# A nanobody against a DUF5615 domain: apolar packing among charges

This site on a DUF5615 domain-containing protein from Sphingomonadaceae poses a problem of mixed chemistry. Valine, leucine, isoleucine and proline offer apolar surface, but lysines and aspartates lie close by, so a binder must cover the former without stripping water from charges it cannot compensate.

Target sequence: MKFFADHCVPESACKLLEGRGHTVIRLRDVLPTDTPDPIVAKAAQDSDAILLTHDGDFKAVAPRIPIGQRNRFRKLSKVHLAVEHVKSESRLGEAITLVEFEWVSAQKRRDRRVHVVVQPSVIKTHR

Starting nanobody (VHH): EVQLVESGGGLVQAGGSLRLSCVASGIDSGGFFAAWYRQPPGNERDWVATIIDDYTAYADSVKGRFTVSRDNAKNTLYLQMNSLEPEDTATYYCWDFGYLIWGQGTLVTVSS

The predicted pose of the binder on its target:
């Protein structure tokens, strides 16, 4: 899988994904940190990447997208780390097998979208 | 197969201008996501500019002097470089986010 790591994602979480054979693009290396969220979302979706972020606002990208363009982001895959930053690596490590399973399952669906929310005690999937 | 080919580099005096091109082949016309990087002699590659649809972003060192643009019909990315300084001397590379590929580079030399 290919991940776009938001600037708030710790390097240790990026290295965990790379250690499992995934490609990680650190958005801080290719975009300014003040890049608008809809632009980040478009870059991830159009690159067939999973957006890895702490920012819950990407979960609700639709309010920042013009109403007539909301269908353009139906295929955005996202893993939301809804945990303290210091826990990102450990919680991602507990969730990554589920994310990988959801990716394989998503290839059988029309929208091919993964949406996982990692919370301190629970991992939620949205289809 | 996807390939990126940069061109338009050369020798230019300080204060001058150059326009670089990056031509993509093997890409569908609607999926070109590219950035310009540069590698000064003896240094690492540095990010220069990115374009995603109509959004553009620039490194602070080139802001106001460089302009990135594209022509989707030709699958071509452009970098217009104005007010060139000797510190802009580098090999300039095109890079595509979607395919994770580099071009071969084009050398820009800015003389004082």
């Amino acid at each position: 899988m290919k991940f776009f790591a938001d600037h708030c994602v710790p390097e240790s979480a990026c290295k965990l994904l790379e250690g499992r054979g995934h490609t990680v693009i650190r958005l801080r290396d290719v975009l300014p940190t003040d890049t608008p969220d809809p632009i980040v979302a478009k870059a991830a979706q159009d690159s067939d990447a999973i957006l890895l972020t702490h920012d819950g606002d990407f979960k609700a990208v639709a309010p920042r997208i013009p109403i007539g363009q909301r269908n353009r982001f139906r295929k955005l895959s996202k893993v939301h780390l809804a945990v303290e930053h210091v826990k990102s690596e450990s919680r991602l490590g507990e969730a990554i097998t589920l994310v990988e399973f959801e990716w394989v399952s998503a290839q059988k669906r029309r929208d091919r979208r993964v949406h996982v929310v990692v919370q301190p005690s629970v991992i939620k999937t949205h289809r | 197969e996807v390939q990126l080919v940069e061109s338009g580099g050369g020798l230019v005096q300080a204060g001058g201008s150059l326009r670089l091109s990056c031509v993509a082949s093997g890409i569908d016309s609607g999926g070109f996501f590219a950035a310009w990087y540069r590698q000064p002699p003896g240094n690492e590659r540095d990010w220069v500019a990115t374009i995603i649809d109509d959004y553009t972003a620039y490194a602070d060192s080139v802001k106001g002097r460089f302009t990135v643009s594209r022509d989707n019909a030709k699958n071509t990315l452009y970098l217009q470089m104005n007010s060139l300084e000797p510190e802009d001397t580098a090999t300039y590379y095109c890079w595509d986010f979607g395919y994770l590929i580099w071009g071969q580079g084009t050398l820009v030399t800015v003389s004082s």

The structures are models, and the effects on binding are predicted from them rather than measured. Numbering is sequential along each chain, with no antibody scheme applied. Each mutant is compared with its parent, the best design up to that point.

At the outset, the binder's CDR2 lies across the target's Leu31–Pro36 loop and the helix bearing Ile39 and Lys42. CDR1 reaches Asp46 on that helix, while CDR3 meets Val30 and the strand residues Lys2, Thr23 and Ile25. The binder's framework contributes Tyr37 and Trp47.

## The aromatic contacts and their neighbours

Bearing Phe33Glu/Phe97Trp, the binder is predicted to bind less strongly than the parent. In the parent, CDR1's Phe33 rests against target Asp46 and CDR3's Phe97 against target Val30. The mutant has no reliable pose, so its contacts are unknown, but a carboxylate beside Asp46 could be repelled, and the larger indole may fit poorly.

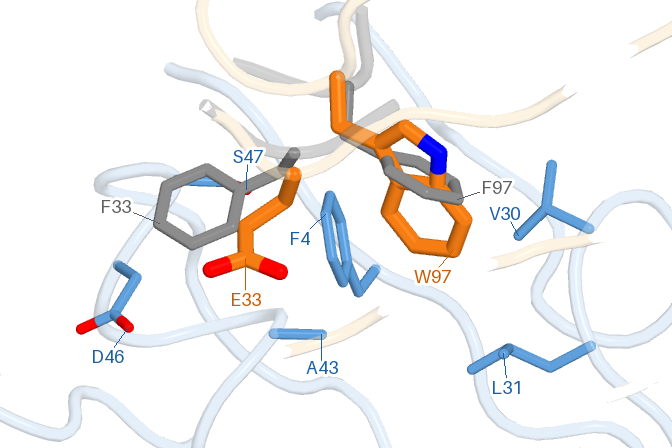
Phe33Glu/Phe97Trp overlaid on the parent's pose near target Val30 and Asp46, with old side chains gray, new ones orange and target residues blue. The close-ups each come from a single predicted structure, whose polar contacts are dashed; the text goes by what most predictions agree on, which may be fewer bonds.

The modelled interface of Tyr55Trp/Phe97Trp is likely worse than the parent's. Tyr55, in CDR2, hydrogen-bonds to target Thr35 and packs against Thr35, Pro36 and Ile39. Tryptophan keeps an aromatic face but changes its shape and polar group. With no dependable pose, either substitution could be responsible.

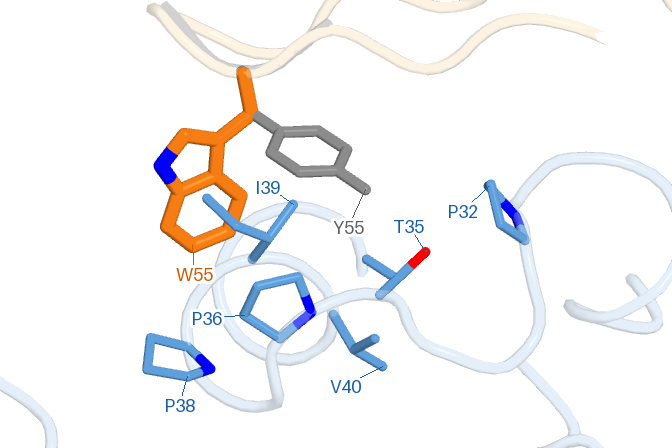
Tyr55Trp overlaid on the parent's pose, beside target Thr35, Pro36 and Ile39.

Given Phe33Tyr/Asp53Ile, the mutant is expected to fall short of the parent. CDR2's Asp53 forms salt bridges with target Lys42 and Arg72, which isoleucine cannot do, and tyrosine adds a hydroxyl at position 33. Lost charge pairing is a plausible cause, though the model settles on no clear arrangement.

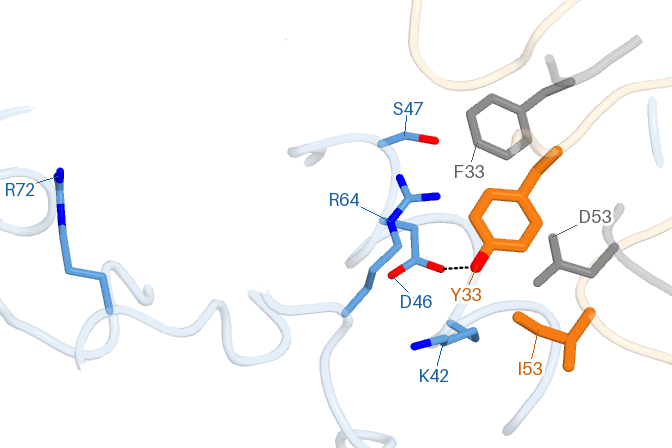
Phe33Tyr/Asp53Ile with target Lys42, Asp46 and Arg72.

With Phe97Thr/Leu100Trp, predicted binding is about unchanged, and the parent stays. Thr97 gives up target Val30 to pack against and hydrogen-bond with Ser47, while Trp100 covers the same target residues as CDR3's leucine did: Lys2, Thr23 and Ile25. Binder Phe33 picks up Val30 and Ile52 reaches Ala43, but Tyr55 loses its hydrogen bond and Asp53 its packing on Lys42. The gains and losses appear to cancel.

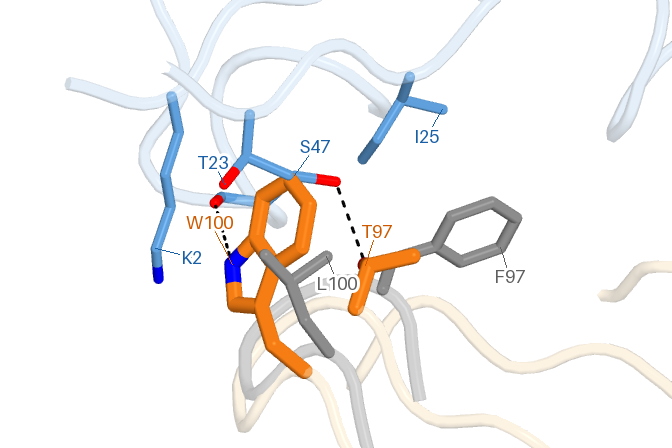
Phe97Thr/Leu100Trp, with the parent overlaid on the new pose, near target Lys2, Thr23, Ile25 and Ser47.

For Tyr55Lys/Leu100Phe, the computed interface is probably poorer than the parent's, and the pose is uncertain. Lysine replaces the ring on target Pro36 and Ile39 with a flexible, charged chain. Since position 100 has just accommodated tryptophan, I suspect the lysine more than the phenylalanine.

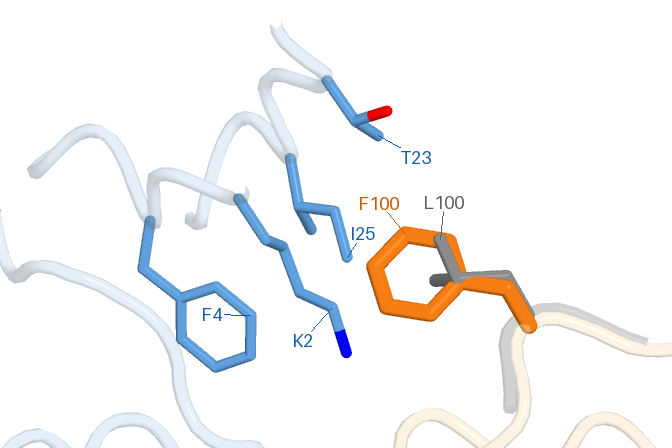
Leu100Phe overlaid on the parent's pose, beside target Lys2, Thr23 and Ile25.

Phe33His/Tyr55Ile is also expected to trail the parent. Histidine puts a smaller, more polar ring by target Asp46, and isoleucine offers neither a flat face for Pro36 nor a hydroxyl for Thr35. No trustworthy pose emerges to separate these possibilities.

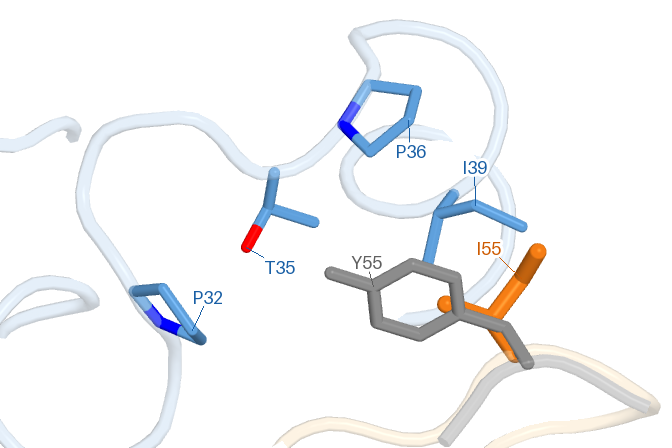
Tyr55Ile overlaid on the parent's pose, near target Thr35, Pro36 and Ile39.

Carrying Phe32Leu/Phe33Met, the binder is predicted to bind more strongly, and this mutant becomes the parent. CDR1 position 32 makes no steady contact before or after. Where Phe33 touched only target Asp46, Met33 lies along Ala43, Asp46 and Ser47. A flexible apolar chain may follow the helix better than a ring does, although Leu32 could contribute indirectly.

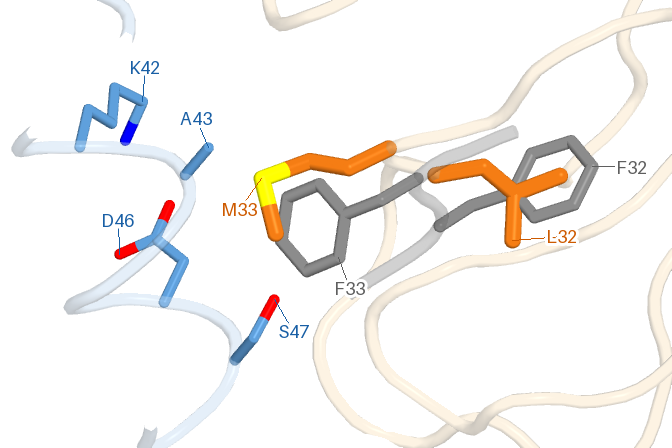
Phe32Leu/Phe33Met with target Ala43, Asp46 and Ser47.

## CDR2 and the target's Leu31–Pro36 loop

The interface of Thr50Ser/Tyr55Trp is predicted to be far worse than that of the new parent. CDR2's Thr50 hydrogen-bonds to the backbone of target Val30 and packs against Leu31. Serine keeps the hydroxyl but lacks the methyl, while tryptophan again displaces the tyrosine at Thr35. Both may loosen the hold on this loop, but no firm pose shows how.

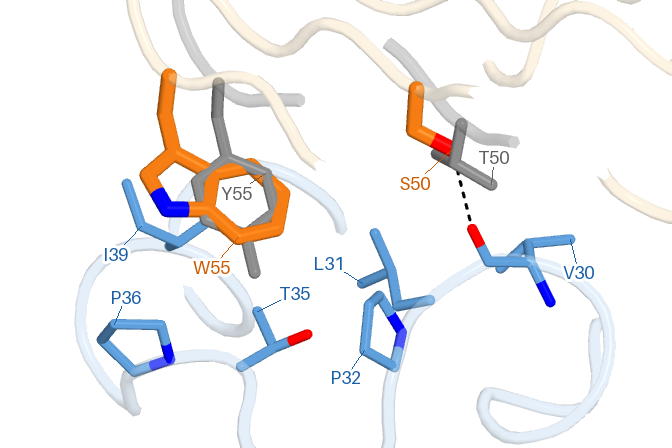
Thr50Ser/Tyr55Trp with target Val30, Leu31, Thr35 and Pro36.

Given Tyr55Asp/Leu100Phe, the mutant is expected to fall far short of the parent, again without a credible pose. Aspartate is short and costly to desolvate, a poor match on chemical grounds for target Pro36 and Ile39. The effect of Phe100, across the site at the target's strands, remains unresolved.

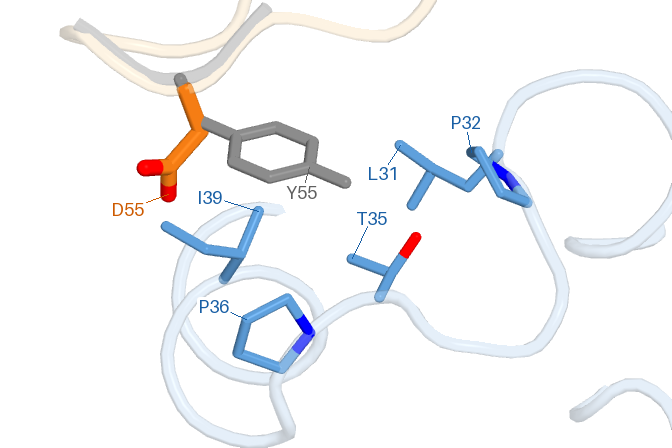
Tyr55Asp overlaid on the parent's pose, near target Thr35, Pro36 and Ile39.

Bearing Thr50Val/Tyr55Met, the binder is predicted to bind much less strongly. Valine mimics threonine's shape and methionine supplies apolar bulk, but neither has the hydroxyl suited to the parent's hydrogen bonds with target Val30 and Thr35. The pose is unreliable, so I can only infer that hydrophobicity alone is insufficient here.

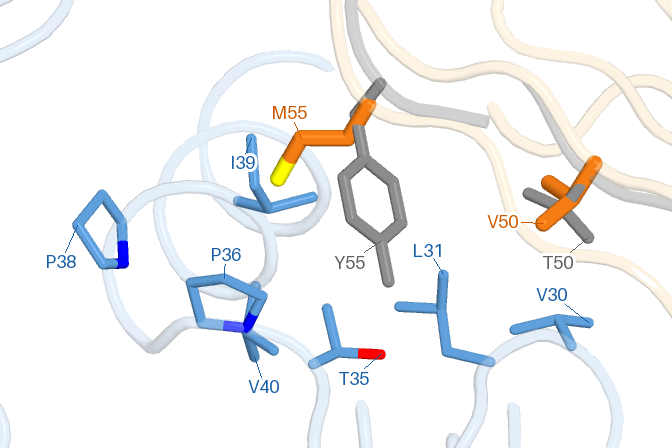
Thr50Val/Tyr55Met overlaid on the parent's pose, with target Val30, Leu31, Thr35 and Ile39.

Thr50Tyr/Leu100Arg likely has a much poorer interface than the parent, and cannot be placed with confidence. Tyrosine may be too large for threonine's spot against target Val30 and Leu31, and arginine would bring a positive charge close to target Lys2.

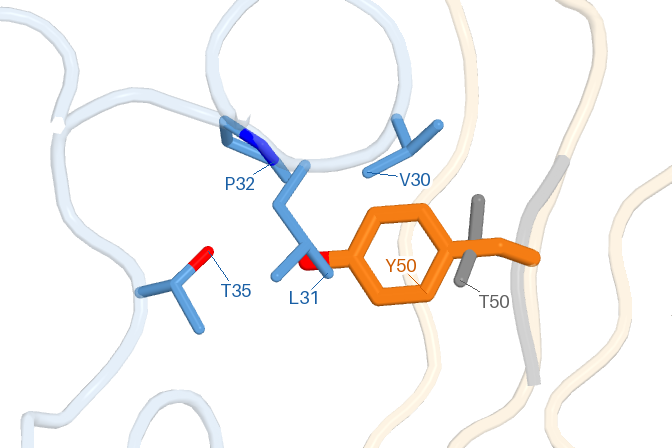
Thr50Tyr overlaid on the parent's pose, beside target Val30, Leu31 and Pro32.

With Ala34Met/Ile52Val, the mutant is expected to surpass the parent by a wide margin, and it is carried forward. Neither alanine nor methionine at CDR1 position 34 steadily touches the target. In CDR2, Ile52 lay on target Leu31 and Ile39, whereas the shorter Val52 sits on Ile39 and Ala43.

The surroundings rearrange too. Binder Met33 leaves Asp46 and gains Phe4 and Leu31, and binder Asp28 touches target Gln69. In the framework, Tyr37 loses its hydrogen bond to the target's Asp29 backbone, and Trp47 its contact with Pro32. Trimming position 52 may let Met33 into more apolar surroundings, or Met34 may reshape the binder from within; the pair does not distinguish these.

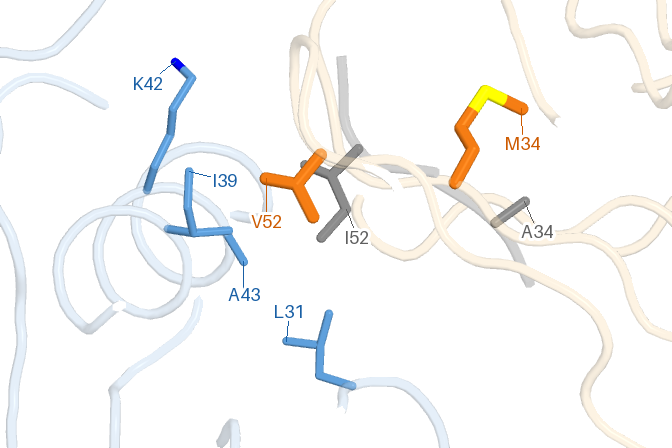
Ala34Met/Ile52Val with target Leu31, Ile39 and Ala43.

## CDR1, CDR3 and the surface around target Asp46

Bearing Gly30Ile/Gly31Ser, the binder is predicted to bind more strongly, making this the next parent. Position 30 has no lasting contact, and position 31 only grazes target Asp46, before and after. It is the neighbouring binder residue Leu32 that gains, packing on target Lys42 and hydrogen-bonding to Asp46 through its backbone. Binder Asp28 and Asp53 lose their packing on Gln69 and Lys42, respectively. Replacing the glycines may restrict CDR1 to a shape that suits the helix.

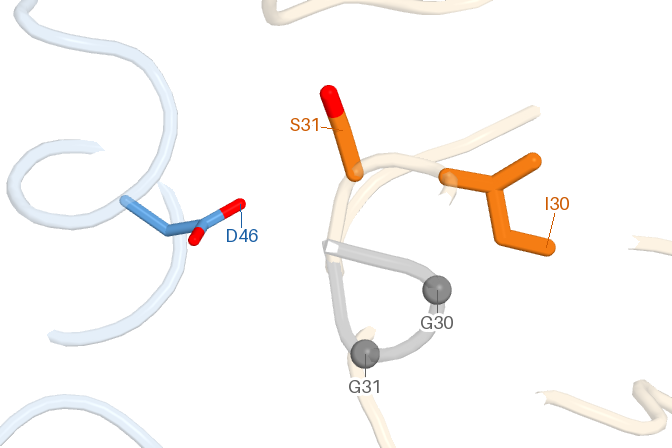
Gly30Ile/Gly31Ser near target Asp46, with the parent overlaid on the new pose.

The modelled interface of Met33Phe/Gly98Arg is about equal to that of the parent, which is retained. Phe33 keeps target Phe4 and Ala43, trades Leu31 for Leu27 and Val30, and makes a backbone hydrogen bond to Asp46. In CDR3, Arg98 preserves glycine's backbone bond to target Lys2 while adding packing on Ser47 and a salt bridge with Asp48. Binder Asp53 regains its packing on Lys42, and Thr50 slips off Leu31. The extra contacts bring no evident benefit.

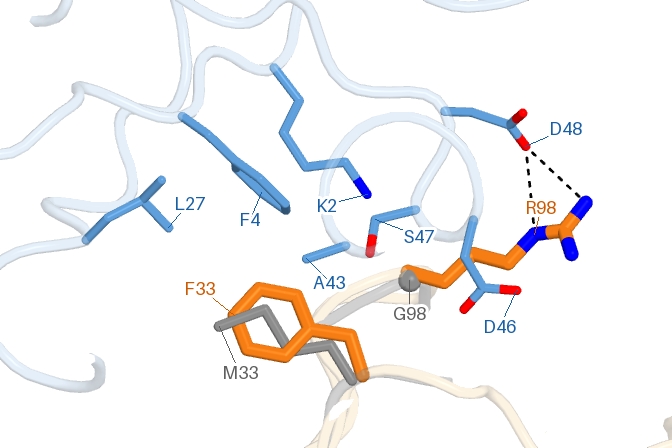
Met33Phe/Gly98Arg with target Lys2, Phe4, Leu27, Ala43 and Asp48.

Given Phe97Pro/Gly98Leu, the mutant is expected to roughly match the parent and is not adopted. Phe97 by now packs on target Ile25 and Val30; proline exchanges these for Ser47, and Leu98 touches Ser47 and Asp48. Both positions keep their backbone hydrogen bonds to Lys2. Binder Tyr37 and Trp47 gain bonds to the target backbone and Met33 swaps Leu31 for Val30, but Leu32 loses its Lys42 packing and Asp46 bond, perhaps offsetting the gains.

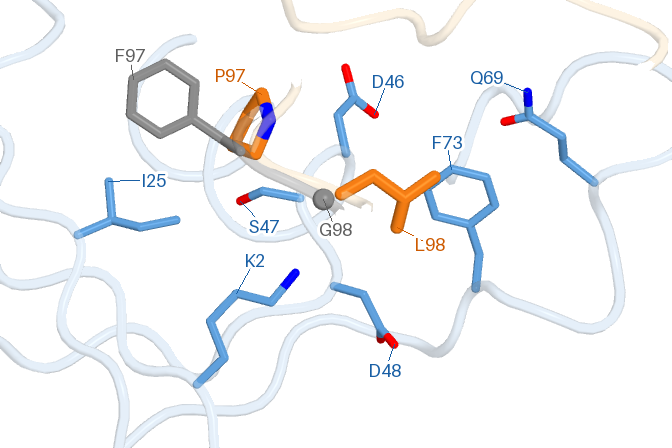
Phe97Pro/Gly98Leu with target Lys2, Ile25, Ser47 and Asp48.

With Ser29Arg/Gly98Lys, predicted strength is essentially unchanged, so the parent stands. CDR1 position 29 makes no persistent contact as either residue. Lys98 behaves like the arginine before it, keeping the backbone bond to target Lys2, touching Ser47 and pairing with Asp48. That salt bridge may barely repay its cost in desolvation.

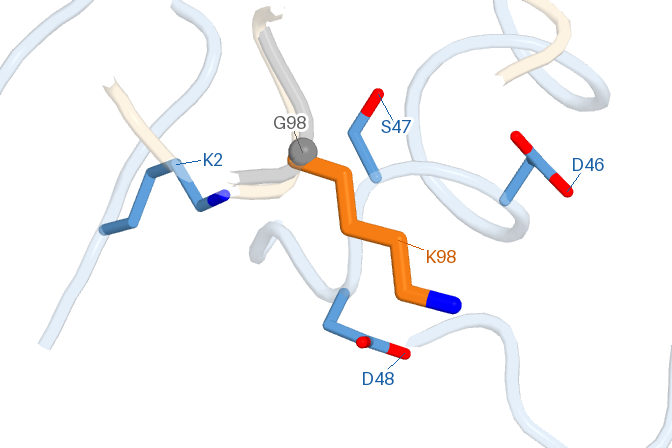
Gly98Lys with target Lys2, Ser47 and Asp48.

The interface of Leu32Ile/Leu100Asn is predicted to be worse than the parent's. Ile32 reproduces leucine's contacts with target Lys42 and Asp46, including the backbone bond. Asn100, however, only brushes Lys2 and Thr23, which leucine packed against. Lost apolar cover on the target's strands is the likelier explanation.

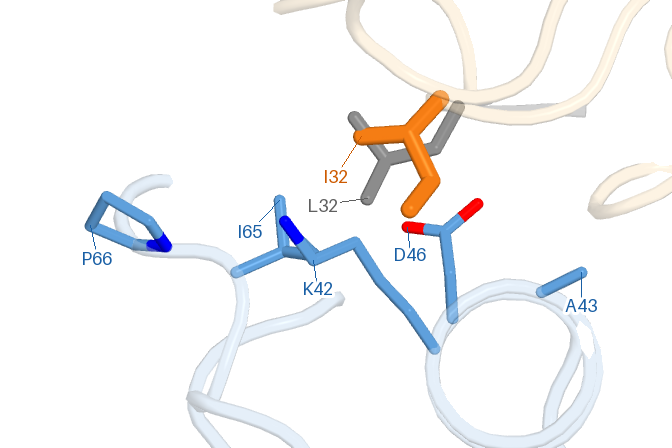
Leu32Ile with target Lys42, Ala43 and Asp46.

Given Asp28Thr/Ser29Arg, the mutant is expected to do about as well as the parent and does not replace it. Neither CDR1 position had a steady contact in the parent; now Thr28 hydrogen-bonds to target Gln69 and Arg29 forms a salt bridge with Asp46. Such peripheral polar contacts may do little more than replace water.

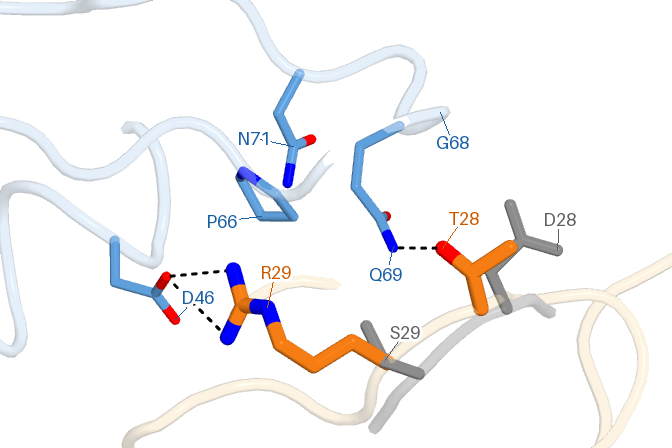
Asp28Thr/Ser29Arg with target Asp46 and Gln69.

## The interface as a whole

The best design carries Gly30Ile/Gly31Ser/Phe32Leu/Phe33Met/Ala34Met/Ile52Val. It has a confidently modelled interface and is predicted to bind far better than the starting nanobody.

Final sequence: EVQLVESGGGLVQAGGSLRLSCVASGIDSISLMMAWYRQPPGNERDWVATIVDDYTAYADSVKGRFTVSRDNAKNTLYLQMNSLEPEDTATYYCWDFGYLIWGQGTLVTVSS

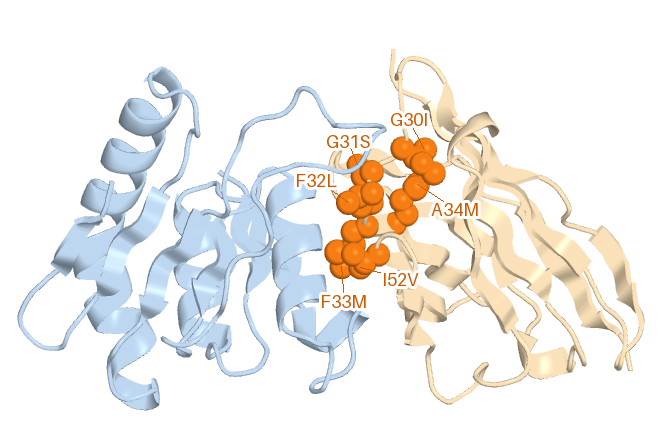
The final complex, with the target pale blue, the binder pale orange and side chains that differ from the start as orange spheres.

The predictions favor an apolar centre, with binder Met33 on target Phe4, Leu31 and Ala43, and a compact Val52 on Ile39 and Ala43. Phenylalanine also serves at 33, whereas mutants with glutamate, histidine or tyrosine there fared worse. They also favor Met34 and the Ile30/Ser31 pair, which seem to act indirectly, with Leu32 against target Lys42 and Asp46.

In CDR2, the models support keeping the small hydroxyl-bearing Thr50 at the target's Val30 backbone, the aromatic Tyr55 on Thr35, Pro36 and Ile39, and the acidic Asp53 opposite Lys42. Every mutant that changed one of these was predicted to be weaker, though always alongside a second substitution.

In CDR3, they favor backbone hydrogen bonds from positions 97 and 98 to target Lys2, which survive varied side chains, and a sizeable hydrophobic residue at 100. Tryptophan at 97 and asparagine or arginine at 100 appear only in poorer mutants and look best avoided. Additional salt bridges to target Asp46 or Asp48 bring no predicted advantage.